# Designing a nanobody against an Atta Spaetzle domain

A tryptophan, with its broad, flat indole ring, is the most distinctive residue of the site considered here. It lies on a strand of the target, a Spaetzle domain-containing protein from Atta, of which the sequence below may be a single domain.

Target sequence: MLAKNSSLLHYAYEDVIALSPRLDNEEEPLCLSMERLIRPKTAINVKNQWMYIVQAGKNFFQSIRIEACKEQDGKCRMIDNFAEGYVTMCKQKYIYRELSAISEGGEIVRDYFRLPASCCCHVQFQAIEEKARIRSIS

The binder is a nanobody of 115 residues, with three binding loops (CDR1, CDR2 and CDR3) on a supporting framework.

Starting sequence: QVQLQESGGGLVQAGGSLRLSCAVSGITFSSYDYYWYRQAPGKQRELVAIISPEGATFYADSAKGRFTISRDNTKNTVYLQMDNLKPEDTAVYYCNAYTYIDNYWGQGTQVTVSS

This is the structural model for those sequences.
Amino acid sequence: MLAKNSSLLHYAYEDVIALSPRLDNEEEPLCLSMERLIRPKTAINVKNQWMYIVQAGKNFFQSIRIEACKEQDGKCRMIDNFAEGYVTMCKQKYIYRELSAISEGGEIVRDYFRLPASCCCHVQFQAIEEKARIRSIS
Amino acid sequence: QVQLQESGGGLVQAGGSLRLSCAVSGITFSSYDYYWYRQAPGKQRELVAIISPEGATFYADSAKGRFTISRDNTKNTVYLQMDNLKPEDTAVYYCNAYTYIDNYWGQGTQVTVSS
Repeated sequence: MLAKNSSLLHYAYEDVIALSPRLDNEEEPLCLSMERLIRPKTAINVKNQWMYIVQAGKNFFQSIRIEACKEQDGKCRMIDNFAEGYVTMCKQKYIYRELSAISEGGEIVRDYFRLPASCCCHVQFQAIEEKARIRSIS
Repeated sequence: QVQLQESGGGLVQAGGSLRLSCAVSGITFSSYDYYWYRQAPGKQRELVAIISPEGATFYADSAKGRFTISRDNTKNTVYLQMDNLKPEDTAVYYCNAYTYIDNYWGQGTQVTVSS
């Protein structure tokens, strides 16, 4: 069991608010996700470099709304016996967001950071060798 | 059940080396960012190092050049190699597994560096 300490949560990285997806009771998503408002303290830019994100006290915060797959690469819900040769899976989609960050030299710079944006069901066709596609008569 | 189990801490003389390990179970190891943090008595917890799933690393200024973070996806283990240790490195070291949904902490391992 992980230690539960309010100082650990406060100190760790971000104030996080879990948000419910805005879906009514007549629509159900094929992929479960969690929508959150986050304040990242570190993030990785388009050049695969970690940077500190500027979060300057009470008067300046860079809050980002994200949507993250609950089970990335898991099978899509509610789809049974999909067409032969196809598989379904939930894929995390990303978007680049511009944020103020601190370079290694300590300067404030603007850069683009890859952040989770949505969770979508994808259908992937599995290749079938041509020799295996012989005419079949049942 | 998610578990992060740190090991490899202990008492070492200044200038010595230690290798910390963090064994991870109950989650898909390869999908997480891993962090090492430390907390000395009476001080705030501070970041030491980060490693991404792709292997990109980051080190706090206090760790640069002396500490190396690594991960082994076949053993589901994160490492922190600490060289040229100094008394100010004395702290409890914590392993942390992070995604935007999940935030898991180990219980920590004590490192004590004597002069």

The structures and binding outcomes described here are all predictions, with no laboratory measurement behind them. Numbering runs sequentially along each chain, without an antibody scheme, which makes the target's tryptophan Trp50. Every swap is in the binder, and each variant is built on and compared with the reference, the best design so far.

Variant 1. Ile50Gln/Tyr98Lys/Tyr104Ile makes one CDR2 position polar and removes two aromatic rings from CDR3. The starting design has no reliable placement on the target, so what its residues touch is unknown. Predicted binding is reduced. The variant cannot be placed reliably either, and none of the three swaps can be singled out.

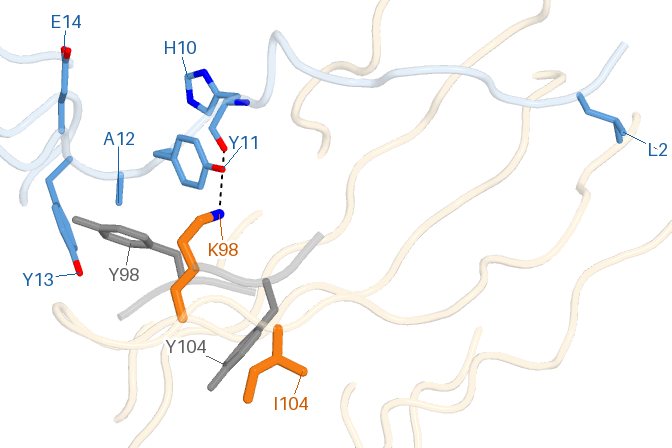
Tyr98Lys/Tyr104Ile is shown with old side chains in gray, new ones in orange and target residues, including His10, Tyr11 and Tyr13, in blue. Each close-up shows one of several predicted models, with close polar atoms joined by dashes; the text counts only contacts that most of the models share.

Variant 2. Ser52Val/Tyr104Val puts a small, branched hydrocarbon in place of a CDR2 serine and a CDR3 tyrosine. The pair is predicted to weaken binding. Both positions lose a hydroxyl group, but without a trustworthy model of the complex there is no telling whether that matters.

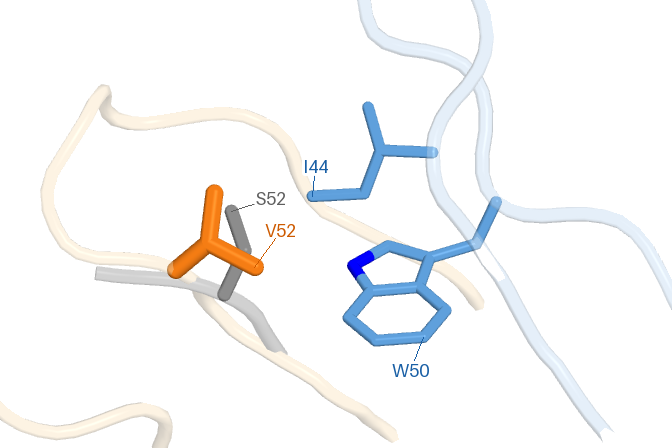
Ser52Val is shown with target Ile44 and Trp50.

Variant 3. Ser52Phe/Asp102Glu adds an aromatic ring to CDR2 and lengthens an acidic CDR3 side chain by one carbon. Predicted binding falls below that of the reference. The binding geometry stays uncertain, so contacts offer no explanation.

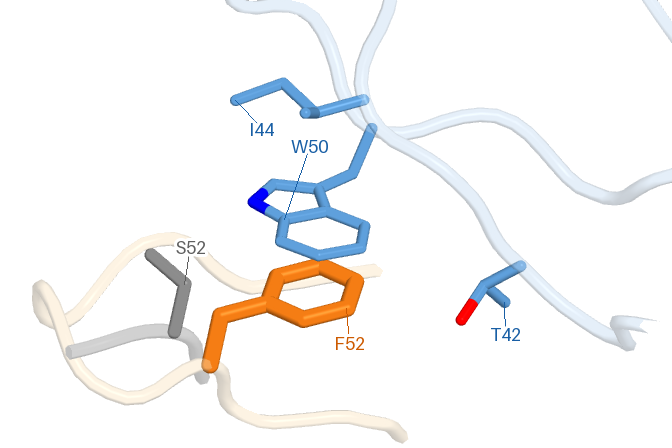
Ser52Phe appears with target Thr42, Ile44 and Trp50.

Variant 4. Asp33Trp exchanges a short, charged CDR1 residue for the largest aromatic one. This swap is predicted to weaken binding, and no dependable pose emerges. A large ring can bury much surface, but generally only where there is room to receive it.

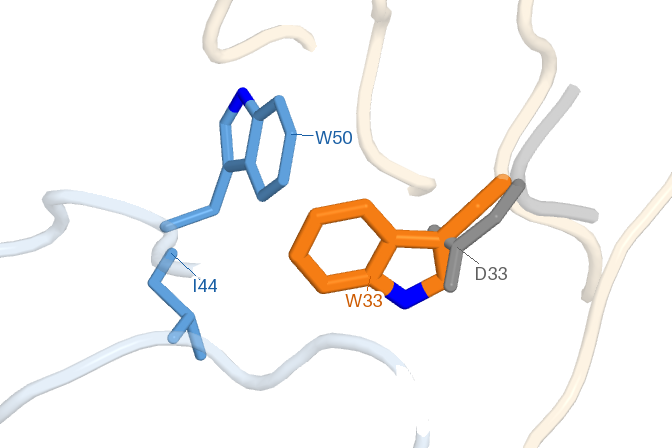
Asp33Trp is drawn with target Ile44 and Trp50.

Variant 5. Thr57Asn/Ile101Asp brings an amide into CDR2 and replaces a hydrophobic CDR3 side chain with an acid. The result is reduced predicted binding. Stripping water from a charge is costly in general, though the placement is too doubtful to say that this happens here.

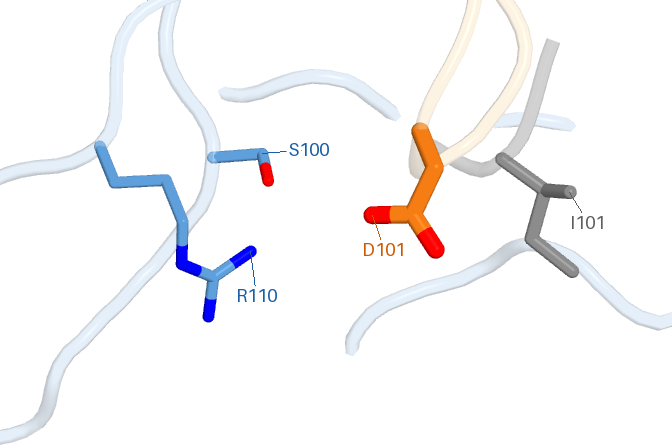
Ile101Asp is shown with target Ser100 and Arg110, with the old binder laid onto the new pose.

Variant 6. Ile101Gln changes the same CDR3 position alone, to a polar but uncharged side chain. Predicted binding is reduced, again without a settled pose. Taken with variant 5, this suggests that position 101 prefers a hydrophobic residue.

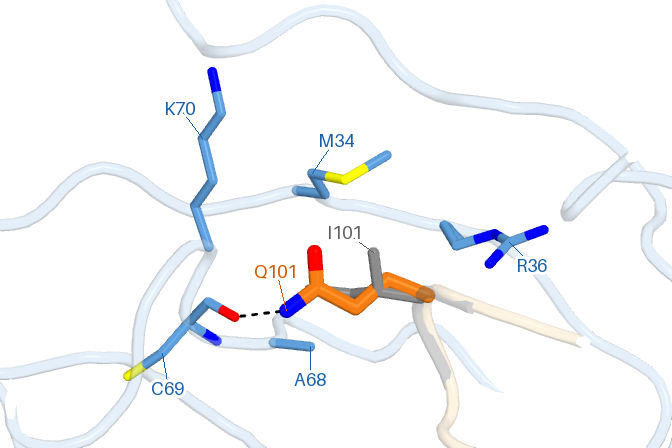
Ile101Gln appears with target Met34, Arg36, Ala68 and Lys70.

Variant 7. Ala56Ile enlarges a CDR2 methyl group, whose contacts are unknown, into a branched hydrocarbon. The swap is predicted to strengthen binding greatly, and this variant becomes the reference. The nanobody now takes a credible pose, in which Ile56 rests against target Ile44 and Asn48 and makes a backbone hydrogen bond to target Trp50. The added nonpolar bulk probably fills space over these strands and steadies the loop for that bond.

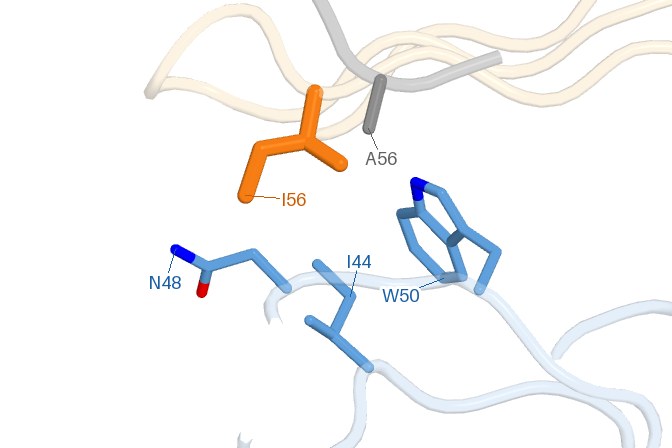
Ala56Ile is shown with target Ile44, Asn48 and Trp50.

Variant 8. Ile56Val trims one carbon from the side chain that meets target Ile44 and Asn48. Predicted binding is reduced. Valine keeps the backbone hydrogen bond and lies against target Asn48 and Trp50, but no longer reaches target Ile44. That lost hydrophobic contact is the likely cost.

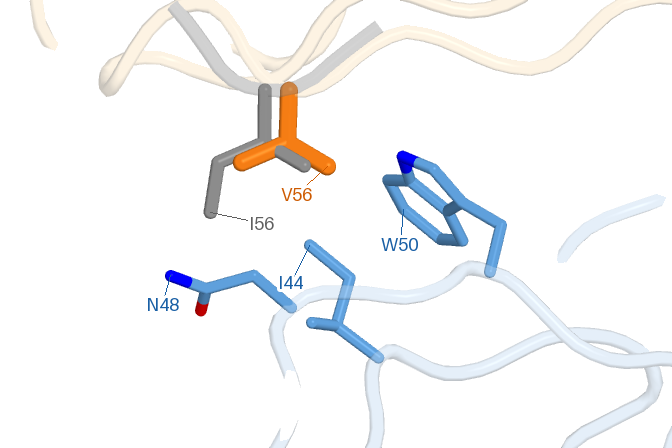
Ile56Val is drawn with target Ile44, Asn48 and Trp50.

Variant 9. Ser31Thr/Phe58Lys/Asn103Ser alters all three loops. In the reference, Ser31 grazes target Gln72, Phe58 lies against target Trp50 and Tyr52, and Asn103 just brushes target Leu2. Predicted binding is improved, and all three swaps are carried forward. Thr31 makes fuller contact with target Gln72, Lys58 keeps both aromatic partners, and Ser103 lightly touches target Leu9. Threonine's extra methyl may add packing, while lysine's long hydrocarbon stem can lie along rings with its charge left in water. The gain cannot be assigned to any one swap.

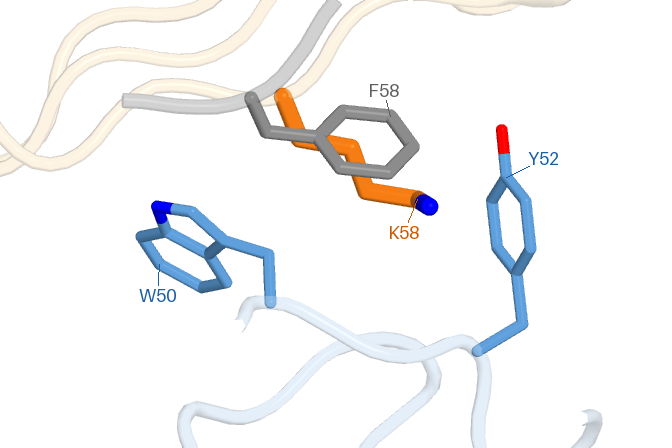
Phe58Lys appears with target Trp50 and Tyr52.

Variant 10. Ser52Arg puts a long, positively charged side chain in CDR2, where serine sits against target Trp50. Predicted binding is sharply reduced, and the nanobody loses its well-defined placement. Crowding beside the indole is a plausible cause, consistent with the earlier variants that carry the bulkier valine or phenylalanine here alongside other swaps.

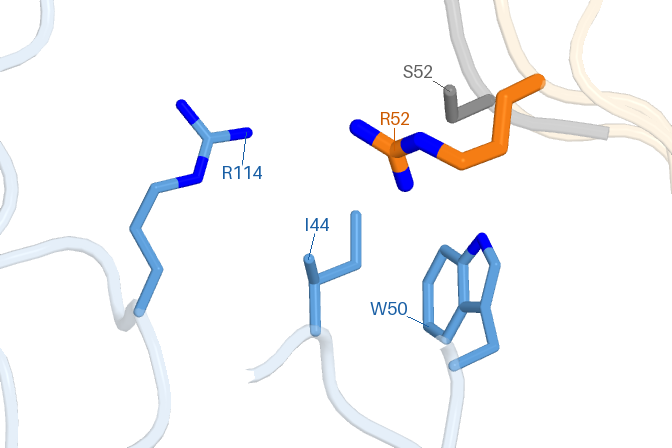
Ser52Arg is shown with target Ile44, Trp50 and Arg114.

Variant 11. Asp33Tyr/Asp102Ala/Ser103Pro removes two acids and introduces a proline into CDR3. Asp33 in CDR1 rests on target Trp50, while Asp102 and Ser103 only skim target Arg36 and Leu9, respectively. Together the swaps are predicted to weaken binding greatly, and no reliable contacts can be read. As with tryptophan in variant 4, an aromatic ring may be too large for position 33, although proline could also distort CDR3.

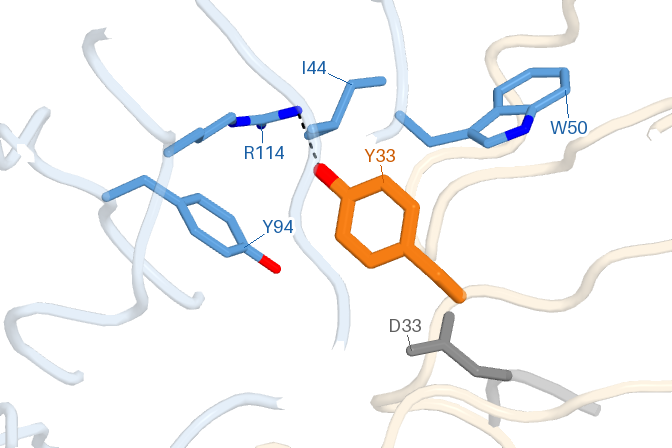
Asp33Tyr is drawn with target Ile44, Trp50, Tyr94 and Arg114.

Variant 12. Thr31Ala/Ile50Val shortens two side chains: Thr31 in CDR1, which meets target Gln72, and Ile50 in CDR2, which spans target Thr42 and Trp50. The variant has reduced predicted binding. Ala31 keeps its partner, but Val50 loses target Thr42 and the nanobody shifts. Binder Leu47 parts from target Tyr52, binder Ile101 stops packing against target Arg36, and the salt bridge from binder Lys64 to target Glu104 breaks. Ile50 may help set how the whole nanobody sits, though its swap is not tested alone.

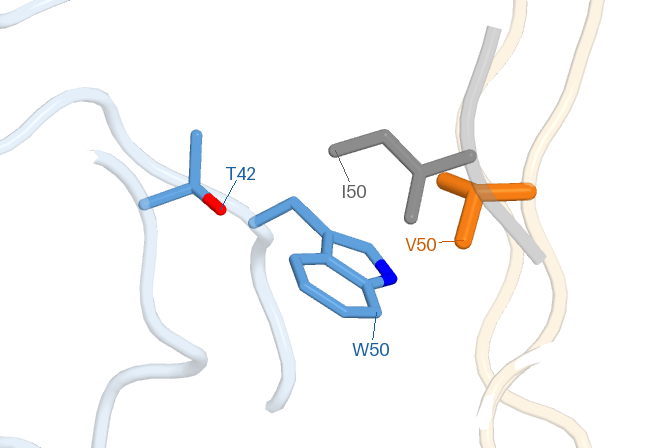
Ile50Val appears with target Thr42 and Trp50.

Variant 13. Thr31Leu/Tyr100Trp/Asp102Val adds hydrophobic bulk to CDR1 and CDR3. Beforehand, Thr31 contacts target Gln72, Tyr100 nestles among target Ile38, Ile66, Leu115 and Pro116, and Asp102 grazes target Arg36. A large drop in predicted binding follows, and the pose becomes uncertain. Tryptophan may overfill the patch that holds tyrosine, but either of the other swaps could contribute.

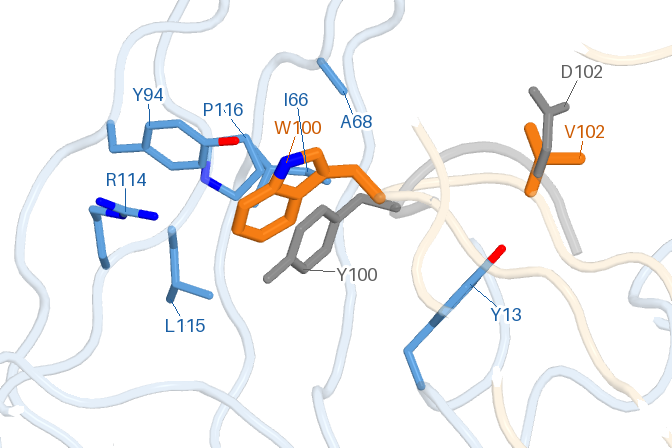
Tyr100Trp/Asp102Val is shown with target Tyr13, Ile66, Leu115 and Pro116, with the variant laid onto the earlier design's pose.

Variant 14. Ile56Met substitutes a flexible, unbranched chain for the CDR2 isoleucine, which in the current reference touches target Ile44, Asn48 and Trp50. This is predicted to weaken binding. Methionine retains the first two partners and the backbone hydrogen bond, but gives up packing against target Trp50. Considered with alanine and valine, it suggests that position 56 needs both sufficient reach and a firm, branched shape.

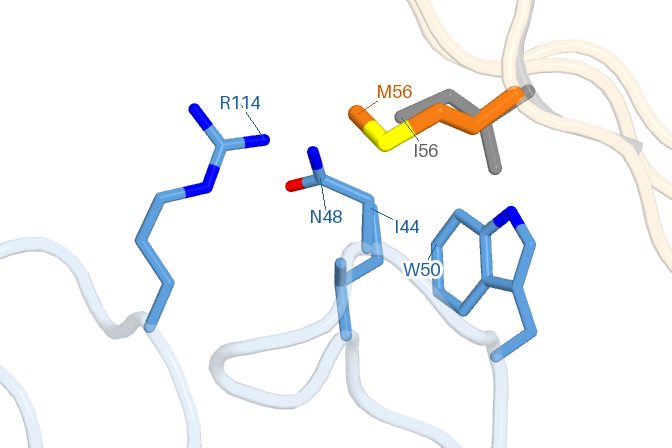
Ile56Met is drawn with target Ile44, Asn48, Trp50 and Arg114.

Variant 15. Thr99Asn/Ile101Leu changes two CDR3 residues. Thr99 has a glancing contact with target Tyr13, while Ile101 lies against target Met34, Arg36 and Lys70 and forms a backbone hydrogen bond to that arginine. The pair is predicted to strengthen binding, and both swaps enter the reference. Asn99 has no lasting target contact. Leu101 keeps the hydrogen bond and the packing with target Met34 and Arg36, and trades target Lys70 for Ala68. Leucine branches farther from the backbone and may fit this surface better, although an effect of Asn99 on loop shape cannot be excluded.

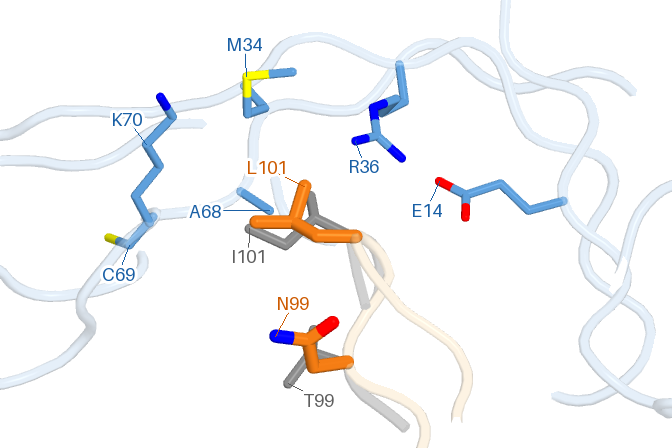
Thr99Asn/Ile101Leu appears with target Met34, Arg36, Ala68 and Lys70.

Variant 16. Ile50Leu/Tyr98Leu/Asp102Ser reshapes the CDR2 residue that bridges target Thr42 and Trp50, and replaces two CDR3 residues that have no persistent target contact in the reference. Predicted binding is greatly reduced. Leu50 retains only target Trp50, Leu98 meets target Ala12, and Ser102 finds no steady partner. Elsewhere, binder Tyr100 gains packing and a backbone hydrogen bond with target Tyr13, and binder Leu101 reaches target Lys70. New contacts thus need not mean a better design. Losing target Thr42 may outweigh them, or the replaced CDR3 residues may have supported their own loop.

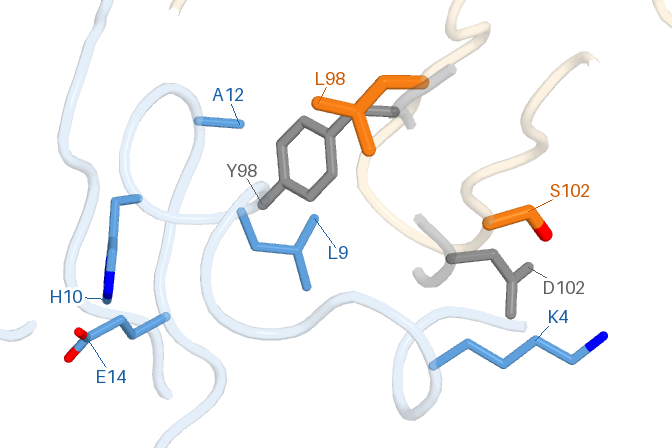
Tyr98Leu/Asp102Ser is shown with target Leu9, His10, Ala12 and Glu14.

Variant 17. Ile50Gly/Ser52Pro removes the side chain touching target Thr42 and Trp50, and puts proline where serine meets the same tryptophan. These CDR2 swaps are predicted to weaken binding severely. Gly50 only brushes target Trp50, Pro52 skims target Ile44, and the nanobody moves. Binder Asp33 leaves the tryptophan, while binder Ile56 loses both its contact with target Ile44 and its backbone hydrogen bond. Lost packing and altered backbone flexibility probably combine to unseat the loop.

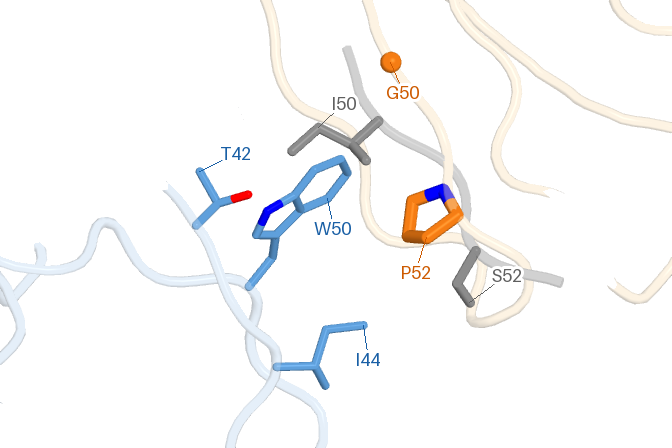
Ile50Gly/Ser52Pro is drawn with target Thr42, Ile44 and Trp50.

Variant 18. Thr57Asp/Tyr100Asn adds a charge at a CDR2 position that grazes target Trp50, and removes the CDR3 ring lying against target Ile38, Ile66 and Pro116. Predicted binding is reduced by a wide margin. Asp57 remains at the fringe of the interface, and Asn100 keeps target Ile66 and Pro116 but loses Ile38. A small amide probably covers this hydrophobic patch poorly, though the new acid may share the blame.

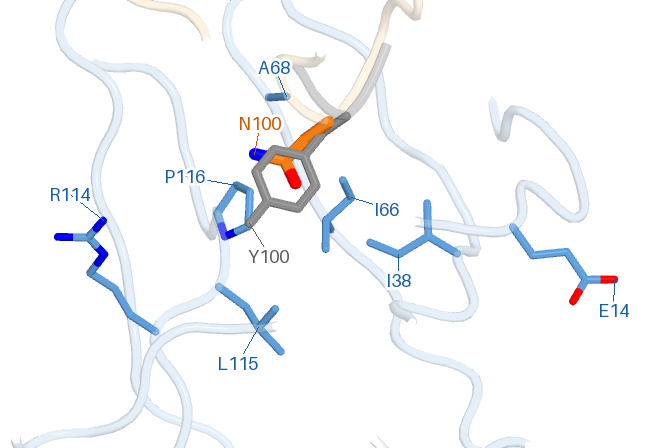
Tyr100Asn appears with target Ile38, Ile66, Leu115 and Pro116.

The best design overall is variant 15, which differs from the start by Ser31Thr/Ala56Ile/Phe58Lys/Thr99Asn/Ile101Leu/Asn103Ser. Its predicted binding is greatly improved over the starting design, and its interface is modelled with moderate confidence.

Final sequence: QVQLQESGGGLVQAGGSLRLSCAVSGITFSTYDYYWYRQAPGKQRELVAIISPEGITKYADSAKGRFTISRDNTKNTVYLQMDNLKPEDTAVYYCNAYNYLDSYWGQGTQVTVSS

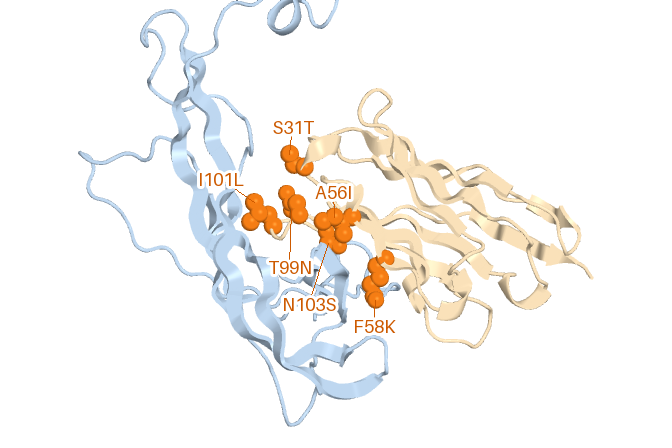
The whole final complex is shown with the target in pale blue, the binder in pale orange and the side chains that differ from the start as orange spheres.

The predictions favor a binder that fits closely around target Trp50. The clearest preference is isoleucine at binder position 56, which reaches target Ile44 and Asn48, makes a backbone hydrogen bond to the tryptophan, and outperforms alanine, valine and methionine in single swaps. Around it, the favored binder residues are Ile50, spanning target Thr42 and Trp50, and the small, polar Ser52 and Asp33. At position 58, lysine lies along target Trp50 and Tyr52, as phenylalanine also can.

CDR3 supplies a second contact area. Here the predictions favor tyrosine at position 100, over target Ile38, Ile66 and Pro116, and a hydrophobic residue such as leucine at 101, against target Met34, Arg36 and Ala68. In the final model, binder Thr31 also meets target Gln72, and binder Tyr35 hydrogen-bonds to target Thr42. Binder Glu54 and Lys64 form salt bridges with target Arg114 and Glu104, and framework Tyr37, Arg45 and Leu47 touch target His10, Leu9 and Tyr52, respectively. Of these supporting positions, only 31 is varied.

The predictions disfavor bulky residues at binder positions 33 and 52, polar ones at 101, and the replacements tried for Ile50 and Tyr100, although the evidence for those last two comes entirely from combined swaps. Overall, they favor side chains matched to this surface in length and branching over those that simply add size or contacts.